# Nanobody mutations against RNA polymerase subunit sigma-70

Target, RNA polymerase subunit sigma-70 from the Terrabacteria group: MTYDDVLLLLEAPGLALRDLAAATERYERAFTRVAGGAIRYDKENVQGGGGDPDMPLIMVAQRSIELDEAQRAYTVAVEAAEHAIGILPDWRKQFVLASRYVDTPALTWPQIAEALGLSLRQTYRMKNNAINDICKMTDGRVLAAVS

Starting nanobody, numbered sequentially along the chain: QVQLVESGGGLVQAGGSLRLSCAASGNIRHVGSMGWYRQTPGSQRELVATIGRFARSSAGNTNYVDSVKGRFTISGDNAKNTVYLQMSSLKPEDTAVYYCNLEGYDAKLSEFQDYWGQGTQVTVSS

Co-folded model of the target and the binder:
Amino acid sequence: MTYDDVLLLLEAPGLALRDLAAATERYERAFTRVAGGAIRYDKENVQGGGGDPDMPLIMVAQRSIELDEAQRAYTVAVEAAEHAIGILPDWRKQFVLASRYVDTPALTWPQIAEALGLSLRQTYRMKNNAINDICKMTDGRVLAAVS
Amino acid sequence: QVQLVESGGGLVQAGGSLRLSCAASGNIRHVGSMGWYRQTPGSQRELVATIGRFARSSAGNTNYVDSVKGRFTISGDNAKNTVYLQMSSLKPEDTAVYYCNLEGYDAKLSEFQDYWGQGTQVTVSS
């Protein structure tokens, strides 16, 4: 894998988590409209008019499917990132990458530096060395064995 | 709140084997290491073995106290947040309470915190 390939794999959990949060909010809004009586089914019958009376429930069902898909995508992204990080023999390199890209809430770079007793410059160097180590170890047969 | 639950202790004859398990639950994040310590009455708790959170084999980021090298193997199952200690060729001097440990960074306190299990007794008869 290239440096940029590894970086994309590491960043995927955070992006998938953002998508999961958005799907959760859309589901909750749709559910609230049904459960909170925003449509008020007794008043629906009085008002008459257009629209499918099952549309609010159809929307909840669709948002539930989207939520499940976002949860699965997040799980897959986390597993892929953890597999890559798990190749590293150095626990500090694992901590840097996992705490920044996988664990929630993510640590900031200053927080990681403080945790390890490093300068920010040393912390960025450790991140880059960790990514480069993954590149070397996945340049060939290692990824095929892990998959 | 992190909780650690040990299992697998017991009584065994010298030369025998045991496998300890430690399952971690709760807010597990920013893990530095997991591991096993042991303690006999009147002594301080002694490191036995440690492993990095994501190690997939007993090689890599593992450490052992010299007295158990070649006899004990630490391993982990990251999907279950579980660490194992395979103990082989057990000796009477291995008799102790074995404690699971997790070292995790707490960003609010700006320090690593140690979490401990309740301990499991291992007794090796001669």
């Amino acid at each position: 894998m290239t440096y940029d390939d590894v970086l994309l794999l590491l960043e995927a959990p955070g992006l998938a988590l953002r998508d999961l949060a958005a799907a959760t909010e859309r589901y909750e809004r749709a559910f609230t409209r049904v459960a909170g009586g925003a449509i008020r089914y007794d008043k629906e019958n009085v008002q008459g008019g257009g629209g499918d009376p099952d549309m609010p429930l159809i929307m909840v069902a669709q948002r539930s499917i989207e939520l499940d898909e976002a949860q699965r995508a997040y799980t897959v992204a986390v597993e892929a990132a953890e597999h890559a990080i798990g190749i590293l023999p150095d626990w500090r390199k694992q901590f840097v990458l996992a705490s920044r890209y996988v664990d929630t809430p993510a640590l900031t770079w200053p927080q990681i530096a403080e945790a390890l007793g490093l300068s920010l410059r040393q912390t960025y160097r450790m991140k880059n060395n960790a990514i480069n180590d993954i590149c070397k170890m996945t340049d060939g047969r290692v990824l095929a064995a892990v998959s | 709140q992190v909780q650690l639950v040990e299992s697998g202790g017991g009584l065994v004859q010298a030369g025998g084997s045991l496998r300890l398990s430690c399952a971690a639950s709760g807010n597990i994040r920013h893990v530095g290491s997991m591991g096993w310590y042991r303690q006999t009455p009147g002594s301080q708790r002694e490191l036995v073995a440690t492993i990095g959170r994501f190690a997939r084999s007993s090689a890599g980021n593992t450490n052992y106290v010299d007295s158990v090298k070649g006899r004990f193997t630490i391993s982990g199952d990251n999907a279950k947040n579980t660490v194992y200690l395979q103990m082989s060729s057990l000796k009477p001097e291995d008799t102790a309470v074995y404690y699971c440990n997790l070292e995790g960074y707490d960003a609010k306190l700006s320090e690593f915190q140690d979490y401990w299990g309740q301990g499991t007794q291992v007794t090796v008869s001669s």

All structures and binding effects described here were predicted by a model and are not experimental observations.

## R29K, H30L, F54E and F112W

With R29K, H30L, F54E and F112W, predicted binding became much worse than for the starting design. No reliable complex was obtained. Binder H30 had hydrogen-bonded to target S99 and the P105 backbone, and F54 had rested against target E82, I85, G86, Q94 and A98. Leucine lacks hydrogen-bonding side-chain groups, and glutamate would bring negative charge near E82, so either could have contributed.

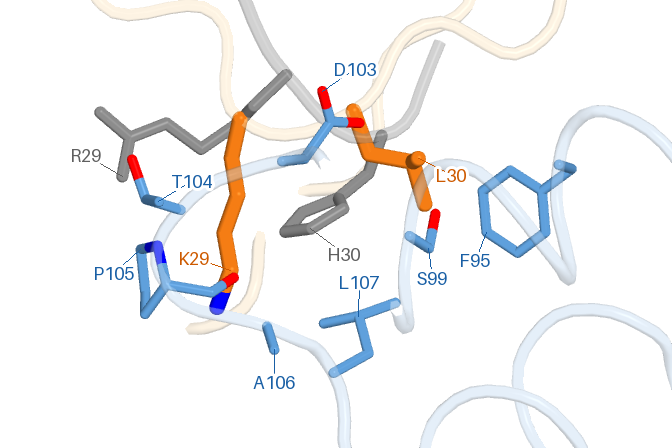
H30L and R29K overlaid on the earlier pose near target S99, D103 and T104, with old side chains gray, new ones orange and target residues blue. These views use one predicted model apiece and draw its polar contacts as dashes; the text counts only contacts that most of the models share.

## R53K, F54Y, A107F and F112Q

The predicted effect of R53K, F54Y, A107F and F112Q was a large reduction in binding. The candidate had no dependable pose. Binder R53 had formed a salt bridge with target D103, and F112 had packed against target F95 and A115. Lysine preserved the charge, but glutamine gave up a hydrophobic ring; the individual effects could not be separated.

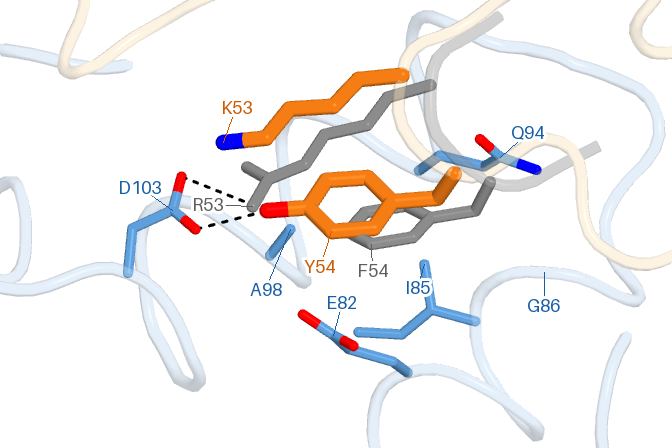
F54Y and R53K with target E82, I85, Q94, A98 and D103.

## G32P and F112W

G32P and F112W merited a look because they improved predicted binding. In CDR1, proline packed against target W91, which glycine had only grazed. In CDR3, tryptophan retained contact with target F95 and A115 and added a hydrogen bond to the A115 backbone, presumably through its ring NH. Either gain could have helped, and this candidate became the current lead.

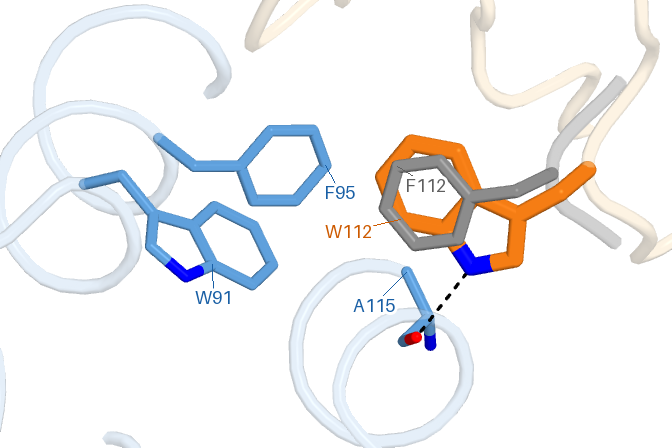
F112W with target W91, F95 and A115.

## R53Y, R56L, Y105L and W112I

For R53Y, R56L, Y105L and W112I, modelled binding fell far below the current lead. Its placement was uncertain. Binder R53 had paired with target E82 and D103, while Y105 and W112 had covered target F95 and A115. Removing that charge and both aromatic side chains probably cost too much.

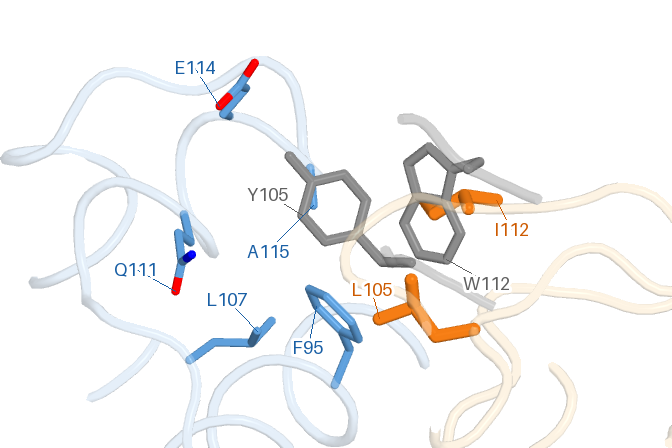
Y105L and W112I with target F95, L107 and A115.

## H30Y

Judged against the current lead, the computed effect of H30Y was an improvement. Tyrosine kept histidine's packing against target F95, S99, D103 and L107 and the hydrogen bonds to D103 and the P105 backbone, but lost the bond to S99. Elsewhere, binder W112 reached target W91, while R53 lost its bridge to target E82. The larger ring may have filled this partly hydrophobic site better, and the mutation was retained.

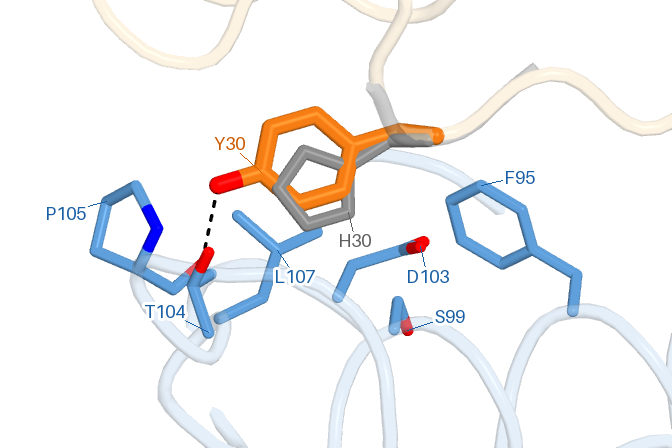
H30Y with target F95, S99, D103, P105 and L107.

## Y30D

Y30D was notable because it severely impaired predicted binding. No credible pose remained. Aspartate removed the ring lying against target F95 and L107 and would put a carboxylate beside target D103. Lost packing and charge repulsion were both plausible causes.

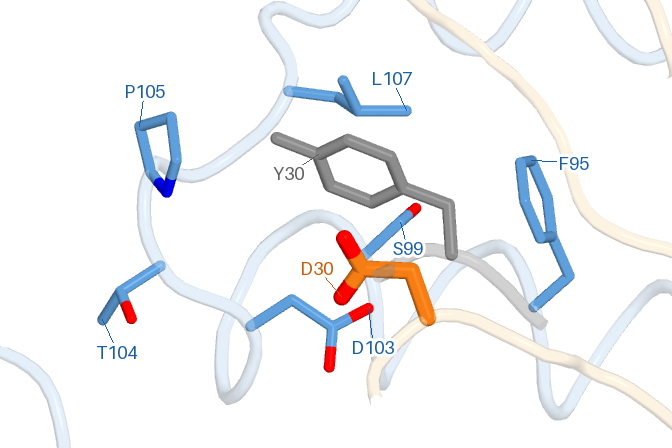
Y30D with target F95, S99, D103 and L107.

## P32A, R53S, Y105R and A107R

With P32A, R53S, Y105R and A107R, expected binding dropped sharply. The complex could not be modelled reliably. Binder P32 had contacted target W91, R53 had paired with target D103, and Y105 had lain against target F95 and A115. Shortening the first two and placing a charge on the hydrophobic patch may each have hurt.

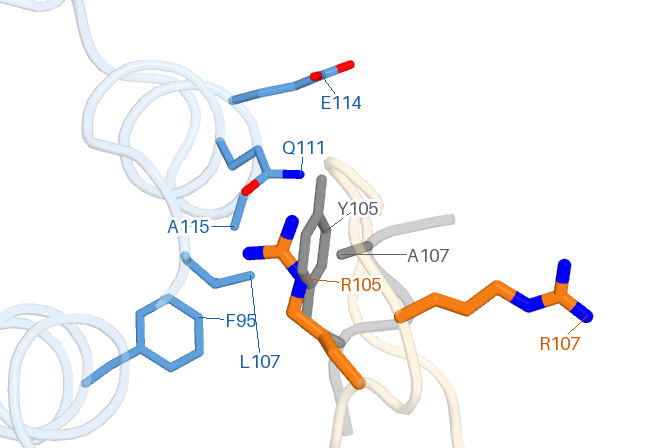
Y105R and A107R overlaid on the earlier pose near target F95, L107, Q111 and A115.

## R29L, P32F, S110F and W112F

The modelled effect of R29L, P32F, S110F and W112F was a large loss of binding. No trustworthy pose emerged. The new side chains could not reproduce the hydrogen bonds from binder R29 and W112 to the target backbone at T104 and A115. However, F112 had been tolerated in the starting design, so crowding near target W91 or E114 was another possibility.

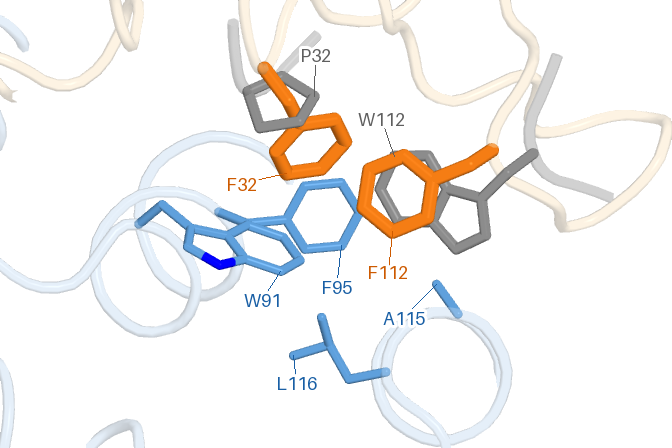
W112F and P32F overlaid on the earlier pose near target W91, F95 and A115.

## Y30W, P32Y and F54H

Y30W, P32Y and F54H deserved attention because they greatly weakened predicted binding. The binder's position was unresolved. Larger rings in CDR1 may have crowded the target around S99 and W91, while histidine offered a smaller, more polar surface to target I85 and A98 than F54 had.

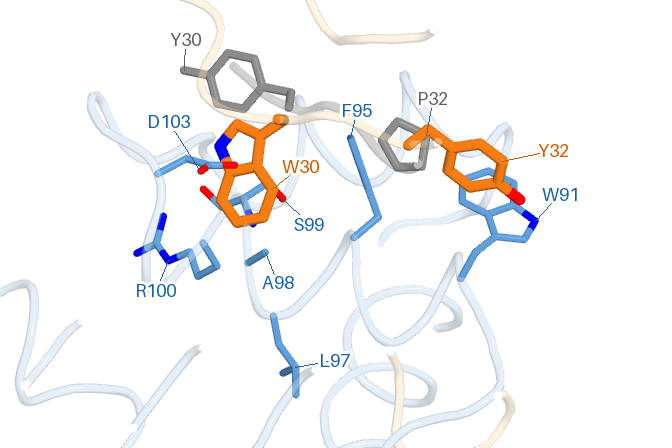
Y30W and P32Y overlaid on the earlier pose near target W91, F95, S99 and D103.

## I28L, R29N, P32L and A107P

For I28L, R29N, P32L and A107P, predicted binding got better. Binder N29 preserved the hydrogen bond to the target T104 backbone and added packing against D103 and T104. L32 still met target W91, and P107 settled against target L107, which alanine had only brushed. L28 made no persistent contact, and Y30 lost contact with target F95. Closer packing at the interface edges may explain the gain, and all four mutations entered the current lead.

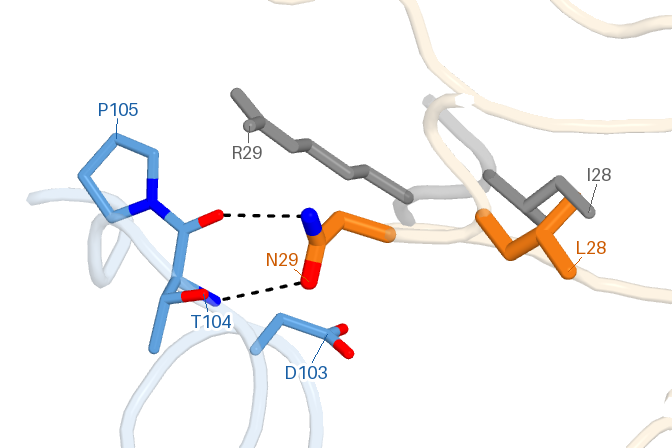
R29N and I28L with target D103, T104 and P105.

## M34R, G104R and K108G

Relative to the current lead, the predicted effect of M34R, G104R and K108G was an improvement. None of these binder positions contacted the target consistently, before or after. Binder T50 gained packing against target W91 and framework N61 gained a backbone hydrogen bond to it, while N29 lost packing against target T104. An indirect change in loop shape was possible, but the contacts did not establish a cause. All three were carried forward.

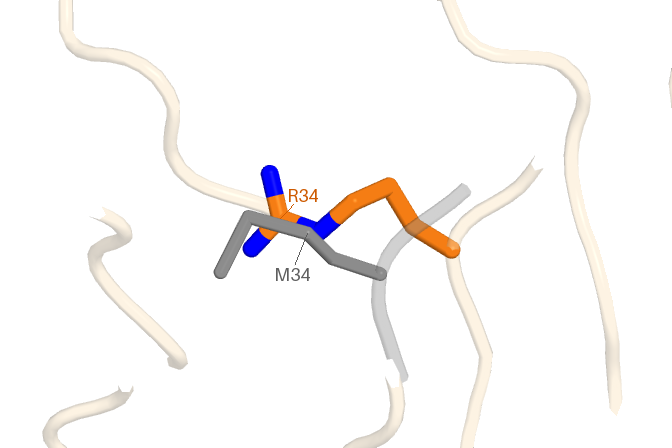
M34R, with no target residue close enough to be drawn.

## S57D

S57D was informative because it left predicted binding about the same. Neither serine nor aspartate at this CDR2 position made lasting target contact, which probably explained why the charge was tolerated. The current lead was unchanged.

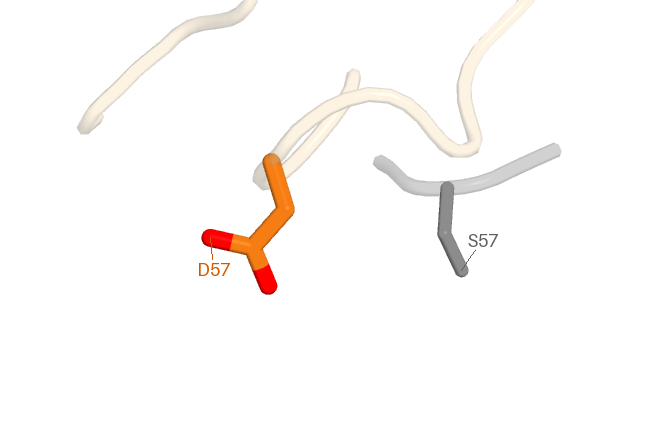
S57D with the old binder overlaid on the new pose and no target residue close enough to be drawn.

## R56G

With R56G, computed binding stayed roughly where it was. Arginine's packing and hydrogen bond with target H83 gave way to a main-chain hydrogen bond between glycine and target G86. Binder R53 also gained a backbone hydrogen bond to target Q94. These may have offset the loss, and the mutation was not adopted.

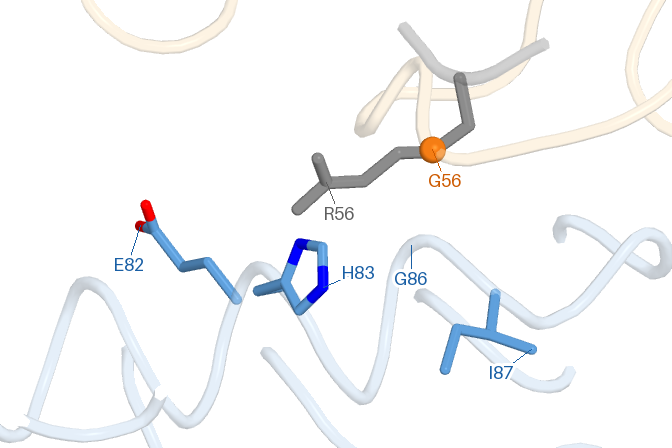
R56G with target E82, H83, G86 and I87.

## I51T, G52E, R56K and S58A

The expected effect of I51T, G52E, R56K and S58A was a reduction in binding. Binder K56 contacted target G86 instead of H83, E52 packed against target W91, and T51 lost isoleucine's marginal contact with W91. Position 58 remained out of contact. Since R56G had given up H83 without evident cost, placing glutamate against the tryptophan or disturbing the loop seemed likelier explanations.

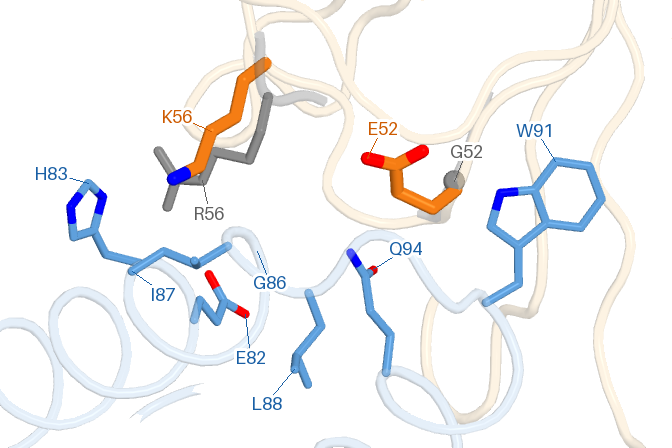
R56K and G52E with target H83, G86, W91 and Q94.

## Y30D, F54N and P107F

Y30D, F54N and P107F warranted examination because they strongly impaired modelled binding. Binder D30 lost tyrosine's hydrogen bonds and sat near the like-charged target D103, supporting the repulsion proposed earlier. N54 gained a backbone hydrogen bond to target Q94 but packed only against I85. Binder F107 extended to target Q111 and E114, and R53 to Q94 and A98, evidently without compensating; Y105 also lost target F95.

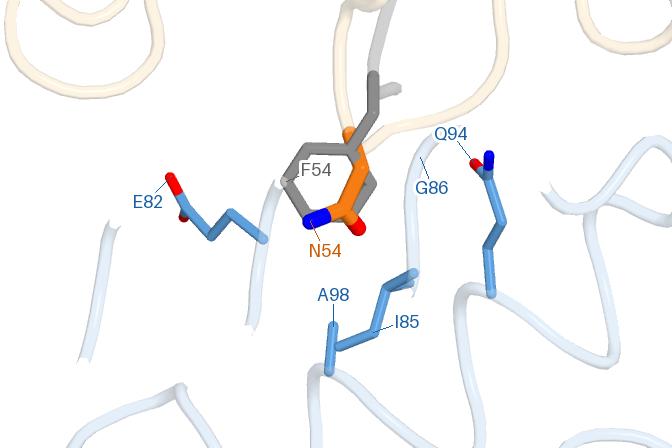
F54N with target E82, I85, G86, Q94 and A98.

## G52A, R53S, S57R and Y105K

For G52A, R53S, S57R and Y105K, predicted binding became much worse. No convincing complex was found. Serine could not maintain the salt bridge from binder R53 to target D103, and lysine replaced the ring against target F95 and A115 with a charged chain. These were likelier causes than position 57, which had tolerated aspartate.

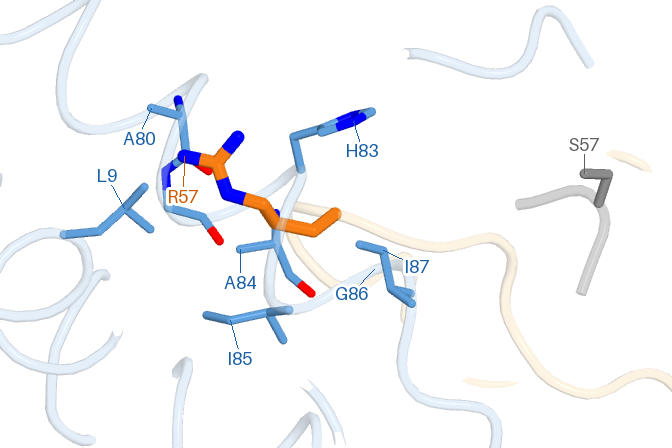
S57R overlaid on the earlier pose near target H83, A84, G86 and I87.

## Y30E and R53P

Against the current lead, the computed effect of Y30E and R53P was a steep reduction in binding. The pose was unreliable. Both binder positions had engaged target D103, so the pair would introduce a negative neighbor while removing its positive partner. Proline may also have distorted CDR2.

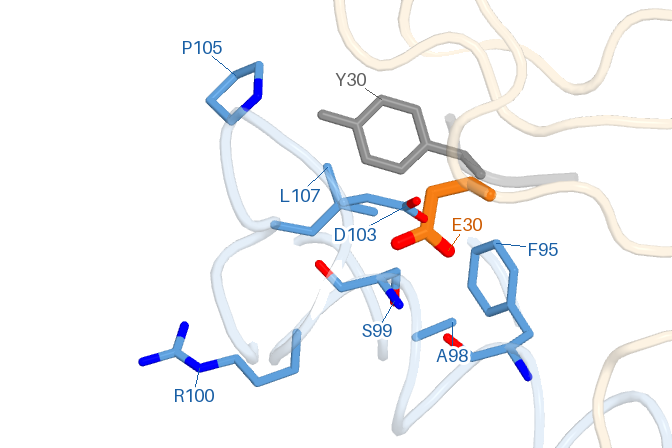
Y30E overlaid on the earlier pose near target S99, D103, P105 and L107.

## S33Y, R53S and Y105K

S33Y, R53S and Y105K were of interest because they greatly reduced predicted binding. No well-defined pose resulted. Binder S33 had packed against target W91, where tyrosine may not have fitted. The other mutations again removed the charged partner of target D103 and the ring against target F95 and A115.

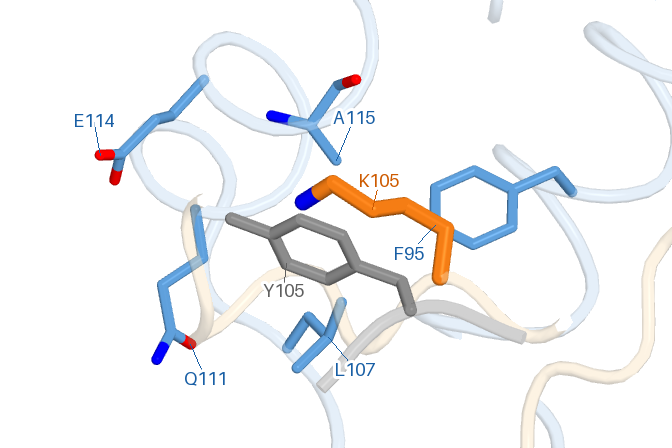
Y105K overlaid on the earlier pose near target F95, L107 and A115.

## Final design and target preferences

The best design was the candidate that introduced M34R, G104R and K108G. It also carried I28L, R29N, H30Y, G32L, A107P and F112W, and had a confidently modelled interface and far better predicted binding than the start.

Final sequence: QVQLVESGGGLVQAGGSLRLSCAASGNLNYVLSRGWYRQTPGSQRELVATIGRFARSSAGNTNYVDSVKGRFTISGDNAKNTVYLQMSSLKPEDTAVYYCNLERYDPGLSEWQDYWGQGTQVTVSS

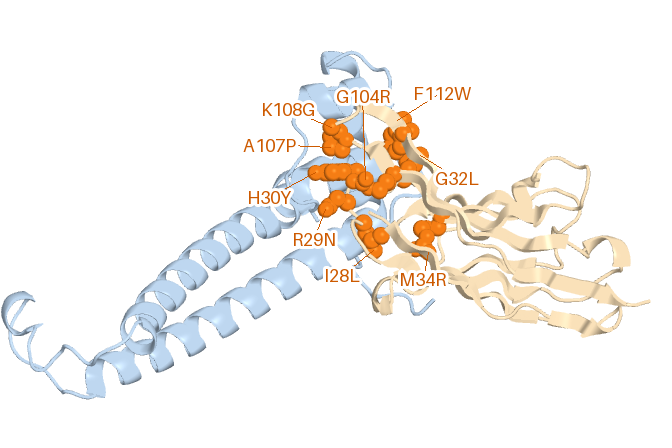
The final complex, with the target pale blue, the binder pale orange and side chains differing from the start shown as orange spheres.

Around target D103, the predictions favored tyrosine at binder position 30, arginine at 53 for the salt bridge, and a hydrogen-bonding residue such as asparagine at 29 for the target T104 backbone. On the hydrophobic surfaces, they favored binder F54 against target I85 and A98, and Y105 and W112 against target F95 and A115. Target W91 accommodated proline or leucine at binder position 32, alongside S33 and T50, while binder P107 met target L107. Binder positions 56 and 57 tolerated the single mutations tested.

The clearest thing to avoid was an acidic residue at binder position 30. Candidates that replaced R53, F54 or Y105, or put an aromatic ring at 32 or 33, were also consistently predicted to bind far worse. Those mutations always came with others, so their individual costs remained inferences.